The target was the probable chemoreceptor glutamine deamidase CheD: MLNVGIGEIAVLDKPGKIGAIGLGSCVAVAMYDPIAKVGGMVHVLLPDSRGQKTELPGKFANTGVPYLLKLMEQKGARKDRIIVKIAGGASLMNVSVGNFGDIGKRNIEAVKEQLNALGLRLQGEDTGGNEGRTFILDLATGTFTVKTARSGLRQI

The starting binder was: SREAEIVRRIVEDMSRRLEKALKRGDFEKAKKIFEEHIEELERRAEELEERGLAEEYFSFEDVEILKNEYDALVMDAKMERALQ

Predicted starting complex, target first:
Amino acid sequence: MLNVGIGEIAVLDKPGKIGAIGLGSCVAVAMYDPIAKVGGMVHVLLPDSRGQKTELPGKFANTGVPYLLKLMEQKGARKDRIIVKIAGGASLMNVSVGNFGDIGKRNIEAVKEQLNALGLRLQGEDTGGNEGRTFILDLATGTFTVKTARSGLRQI
Amino acid sequence: SREAEIVRRIVEDMSRRLEKALKRGDFEKAKKIFEEHIEELERRAEELEERGLAEEYFSFEDVEILKNEYDALVMDAKMERALQ
């Protein structure tokens, strides 16, 4: 399985699995084109780069989600065929700095804003709550799977 | 159970102290708080793994989640202060 760490992005155009492990407040965004057989994932850490240049565009929703779409399209995916599902955005430590609120909730909202701005429809999610998650895209089957610490794997 | 309560108390203490340090912008103190607590949590995850109890109570996967949360909190706090 190809692991997508914080701020990393992976795209495959052949059978394989892409996963994000250890999702707390982070949100993993998975995209899959079932006709082109192209799939990808980004592991988003925070909502907004705030105009700062970053070596890891995947760290922020506003840079990572558009960049994942770009990489998908470079491999032959088409926006009108892409299936998008997301997981993560939990509140595990109940810590908030400043006036912007919970990081997990902010990440979910920012990712959804980016998907809408790009004309992509969100077709599944397993977000929020108080549990850590693992999110897996299997390109061989086109399936999206979530695992929590207290439960087995389930498709979303 | 006793094991779950002990882990929860360590995480809660870490969380309260991290929040205080990060709100003041004391990133050196935040790092020390995290390192001390995460080292203890790693030791307990190892002990529970040896006893076959890790998945029931607290595992190395849970430790990795907390490390990721710390990274998110620190970066969020630094970016917040850069706006001021």

All structures and binding outcomes described here were predicted by computation, and none has been measured.

## Mutant 1

With L66M, the binder was expected to be stronger than the starting design. Leucine at this site on helix 4 had rested against target M93, while methionine reached target L92 as well, perhaps because its longer, flexible chain could span both nonpolar residues. Hydrogen bonds to target T134 and G22 were lost elsewhere, but the mutant became the working design.

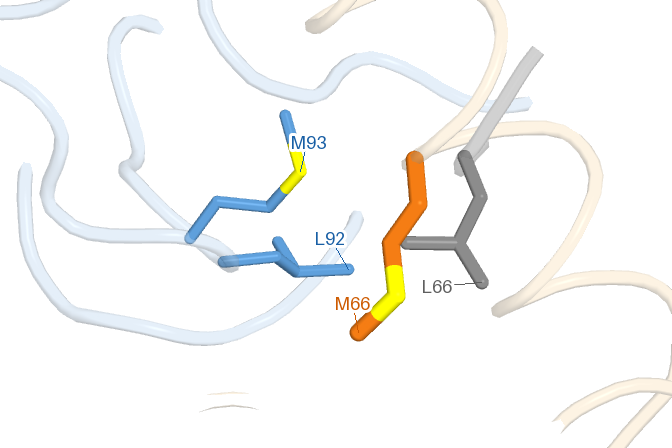
L66M beside target L92 and M93, with the old side chain gray, the new one orange and target residues blue. Each close-up shows one of several predicted models, with close polar atoms joined by dashes; the discussion ignores those that don't recur across predictions.

## Mutant 2

L22K, K23L, E69M and L73M gave what was expected to be a much weaker binder, and were dropped. No reliable pose emerged. Binder E69 had hydrogen-bonded to the backbone of target L92 and M93, a role that suits methionine poorly, and L22K put a charge where leucine had met target V97.

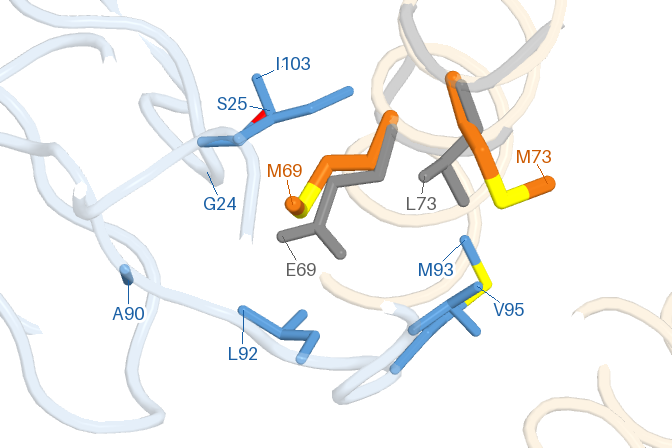
E69M and L73M, overlaid on the earlier pose, near target L92, M93, V95 and I103.

## Mutant 3

A much weaker binder was also expected from M66L, N68H, M75I and E80D, so the working design stood. Binder I75 lost methionine's contact with target F60, but the other three positions kept their partners, including the salt bridge from D80 to target R50. These modest changes did not explain so large a decline.

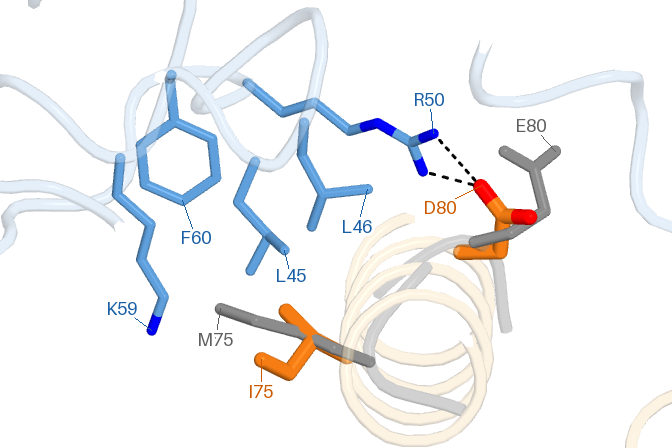
M75I and E80D near target L46, R50 and F60.

## Mutant 4

The mutant carrying L18W, E19Q, Y57F and E69A was expected to bind far more weakly and was set aside. It could not be placed confidently on CheD. Alanine removed the side chain that had reached target G24, S25, S91 and L92, a plausible cause, although the bulky tryptophan near target M93 may also have interfered.

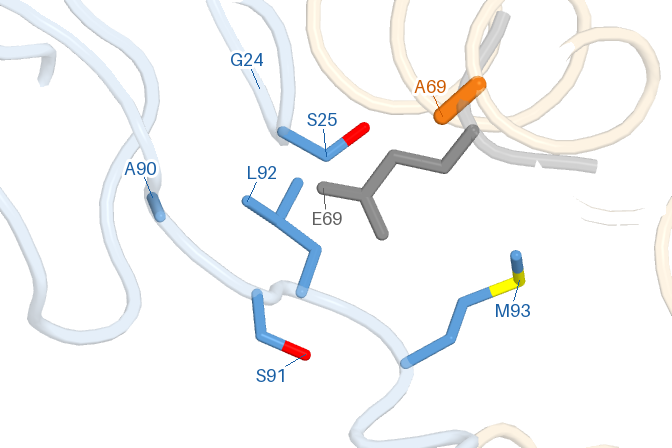
E69A, overlaid on the earlier pose, near target G24, S25, S91 and L92.

## Mutant 5

Together, M14R, K23L, Y70W and E80Q were expected to weaken binding, and none was kept. Binder position 14 lost its nonpolar contact with target M93. Position 80 exchanged a salt bridge to target R50 for contacts with V97 and F100, including a hydrogen bond to the V97 backbone. The gains apparently fell short of the losses.

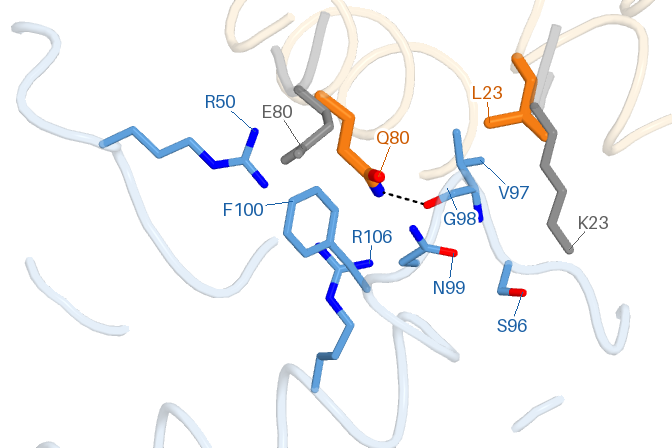
E80Q and K23L near target R50, V97 and F100.

## Mutant 6

The mutant carrying M14L, I65L, E69Q and M75I was expected to be a stronger binder and became the working design. Binder L14 still met target M93, L65 added target G24 to G22 and L92, and I75 kept target L46 while losing F60. Binder Q69 touched fewer residues than glutamate had, but retained the hydrogen bonds to the target L92 and M93 backbone. A neutral amide may have made those bonds without the cost of burying a charge, though its share was not isolated.

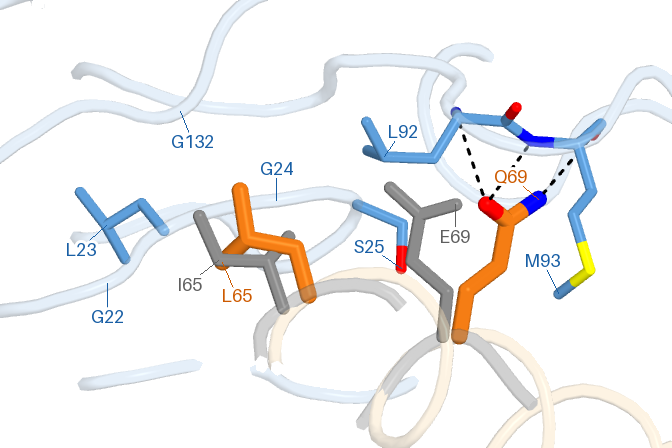
E69Q and I65L near target G22, G24, L92 and M93.

## Mutant 7

E19L, Y70W, A72G and D76G were expected to make a far weaker binder and were discarded. The pose was uncertain. The glycines removed side chains that had met target L45 and L46 and formed salt bridges with R50 and R106. Glycine also favors a flexible backbone, so helix 4 may have loosened.

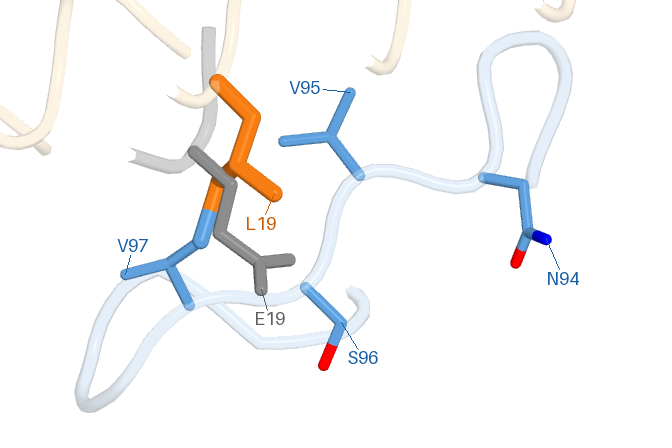
E19L near target V95, S96 and V97.

## Mutant 8

Stronger binding was expected from V11I, K31R, A54G and N68I, and all four entered the working design. Binder I11 only grazed target L92, as valine had, and positions 31 and 54 made no lasting contact. Binder I68 offered target I6 a nonpolar partner in place of an amide, while Q69 gained contact with target S25. The better match to I6 was a plausible explanation, though untested alone.

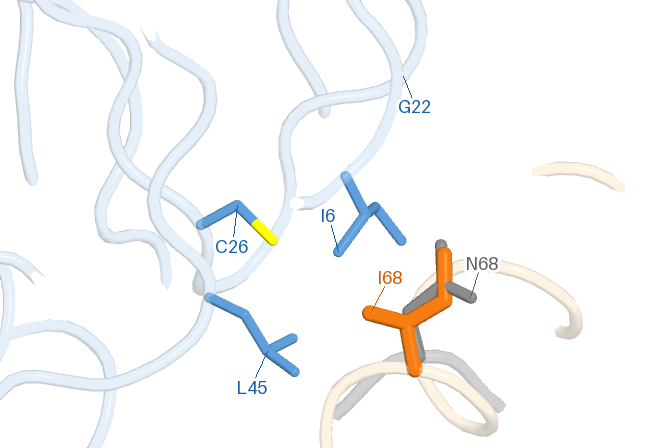
N68I near target I6, G22, C26 and L45.

## Mutant 9

With L22K, M66F, Q69R and D76L, the binder was expected to be much weaker, and the working design stayed. No dependable pose was found. Leucine could not replace aspartate's salt bridges to target R50 and R106, and arginine probably fitted poorly where glutamine had bonded to the target backbone.

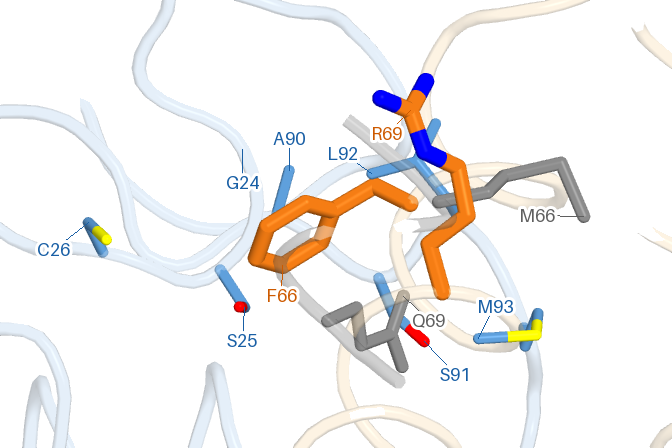
Q69R and M66F, overlaid on the earlier pose, near target S25, L92 and M93.

## Mutant 10

L14M, S15E, F34W and L73K were expected to weaken binding greatly and were not retained. Without a settled pose, the cause remained conjectural. Lysine brought a charge to the site between nonpolar target V95 and I103, while the other mutations altered three partners of target M93 and N94.

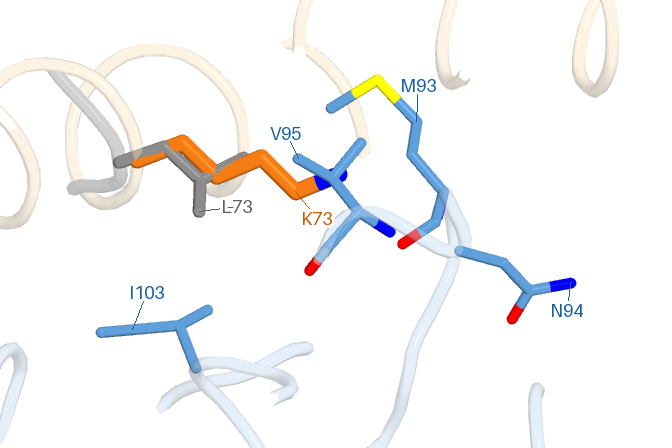
L73K, overlaid on the earlier pose, near target M93, V95 and I103.

## Mutant 11

The combination of E19N, L65V, L73P and E80Q was expected to be a much weaker binder and was abandoned. Its placement on CheD was unresolved. Proline lacks the backbone NH that a helix needs and may have distorted helix 4 opposite target V95 and I103. E80Q also removed the charge that had paired with target R50.

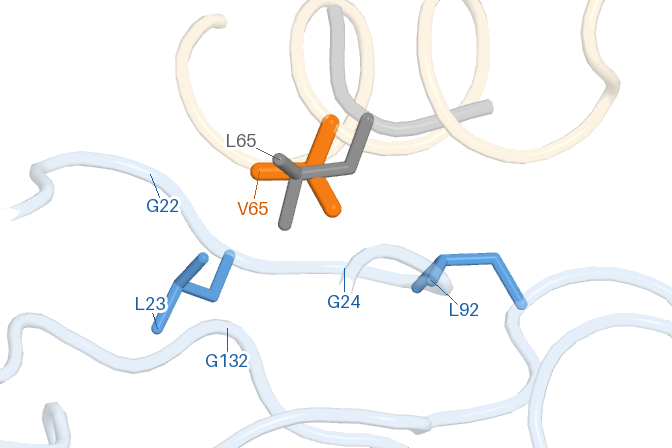
L65V, overlaid on the earlier pose, near target G22, G24 and L92.

## Mutant 12

A weaker binder was expected from E19T, D76S, M79N and L83K, leaving the working design unchanged. Binder S76 made a hydrogen bond to target R106 in place of the salt bridges, N79 lost target S49, Q52 and F60, and K83 sat near the like charge of target R50. This basic patch probably favored the original acid and nonpolar side chains. Binder T19 also lost glutamate's hydrogen bond to the target S96 backbone.

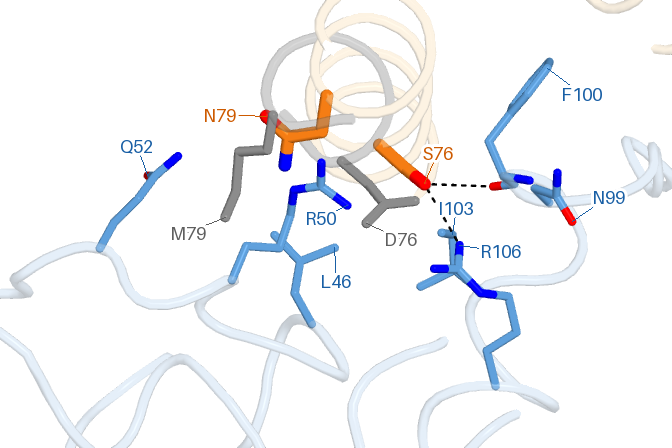
D76S and M79N near target R50, Q52, F100 and R106.

## Mutant 13

L22A, F34Y, E55L and D76E yielded a binder expected to be weaker, which was passed over. Binder A22 no longer reached target V97, and Y34 lost phenylalanine's contact with target M93. Binder E76 kept both salt bridges but lost target I103, suggesting that the cost lay more in nonpolar packing than in charge pairing.

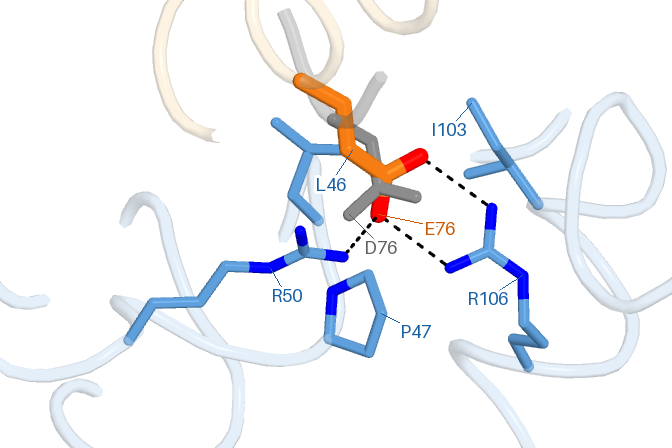
D76E near target L46, R50, I103 and R106.

## Mutant 14

Q69Y alone was expected to produce a far weaker binder, so glutamine stayed. The hydrogen bonds to the target L92 and M93 backbone disappeared and the binder shifted, leaving tyrosine against target N99, F100 and I103. The ring probably could not fit glutamine's site, and a new hydrogen bond to the target N99 backbone evidently did not compensate.

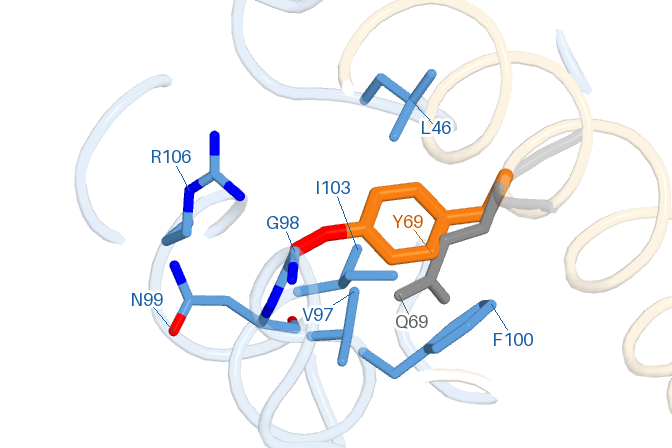
Q69Y, with the old binder overlaid on the new pose, near target N99, F100 and I103.

## Mutant 15

Much weaker binding was expected with L22F, F34L, L65K and I68V, which went no further. The mutant had no trustworthy pose. Binder L65 had lain against target G22, G24 and L92, none of which offered a countercharge, so lysine may have been costly to bury there.

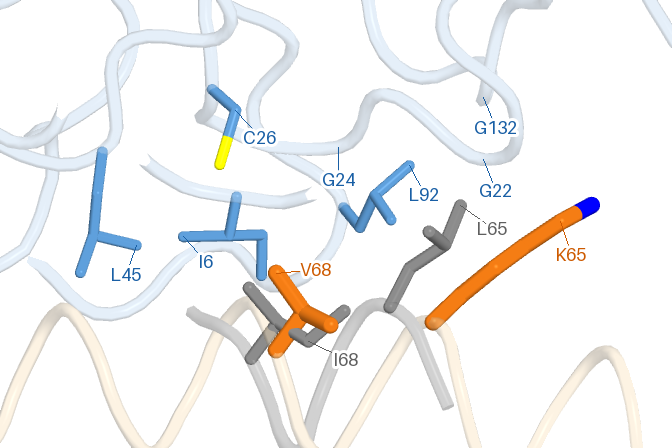
L65K and I68V near target I6, G22, G24 and L92.

## Mutant 16

The mutant with L22M, M66Y, Y70W and A72I was expected to be a weaker binder and was not adopted. Binder Y66 added a hydrogen bond to the target L92 backbone, I72 traded target L46 for I103, and W70 only brushed target M93. Elsewhere, binder S15 lost target N94 and binder L65 lost target G24, hinting that the added bulk disturbed the fit.

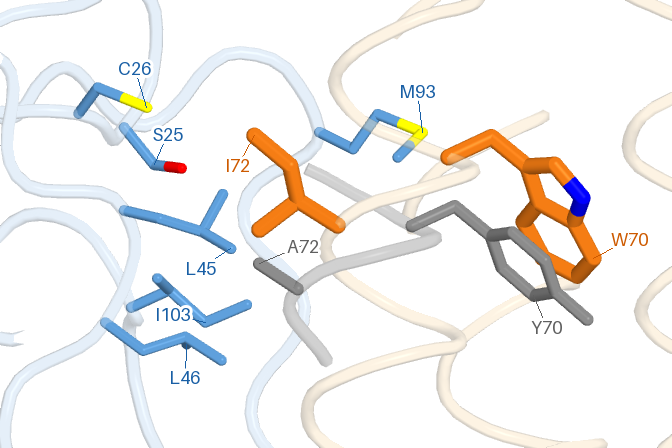
A72I and Y70W near target L45, L46, M93 and I103.

## Mutant 17

E55L, L73Y, D76I and E80S were expected to give a much weaker binder and were rejected. Binder Y73 gained a hydrogen bond to the target M93 backbone and I76 reached target V97, but the pose moved. Positions 76 and 80 also lost their salt bridges to the target arginines, which the new contacts probably could not offset.

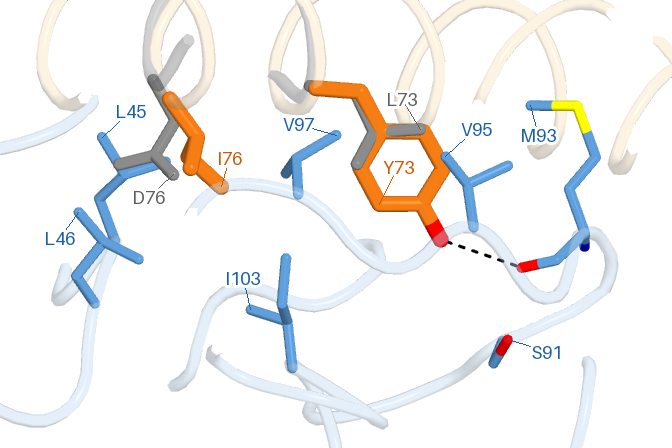
D76I and L73Y, with the old binder overlaid on the new pose, near target L46, M93, V97 and I103.

## Mutant 18

With L65I, I68H, Q69E and E80D, a far weaker binder was expected, and the working design was kept. Binder I65 lost target G24, H68 set a polar ring against target I6, and D80 kept its salt bridge but lost target F100. Binder E69 preserved the backbone hydrogen bonds, so any penalty there may have come from its charge.

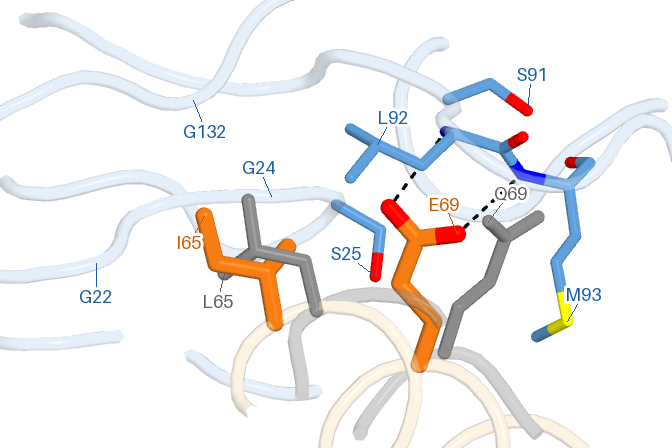
Q69E and L65I near target G24, S25, L92 and M93.

## What the predictions favored

The best design was mutant 8: SREAEIVRRIIEDLSRRLEKALKRGDFEKARKIFEEHIEELERRAEELEERGLGEEYFSFEDVELMKIQYDALVIDAKMERALQ

It carried V11I, M14L, K31R, A54G, I65L, L66M, N68I, E69Q and M75I, and was expected to be a much stronger binder than the starting design, with a confidently predicted interface.

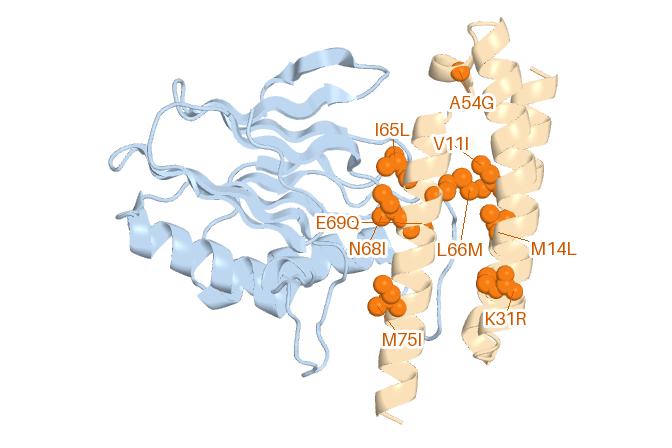
The final complex, with the target pale blue, the binder pale orange and side chains that differ from the start as orange spheres.

The predictions favored a largely nonpolar face on binder helix 4: L65 and M66 at target L92, I68 at target I6, a small A72 at target L45 and L46, and L73 at target V95 and I103. From neighboring helices, binder L14, L18 and F34 surrounded target M93, and binder L22 met target V97.

Polar groups were favored where they had specific partners. Binder Q69 bonded to the backbone of target L92 and M93, and binder S15 and E19 to that of target N94 and S96. The acids at binder positions 76 and 80 paired with target R50, with D76 also reaching target R106.

The predictions disfavored tyrosine at binder position 69 most clearly. Evidence from combined mutations, and therefore less certain, also argued against lysine at 22, 65 or 73, glycine or proline within the contact face of helix 4, and removing the acids that faced the target's arginines.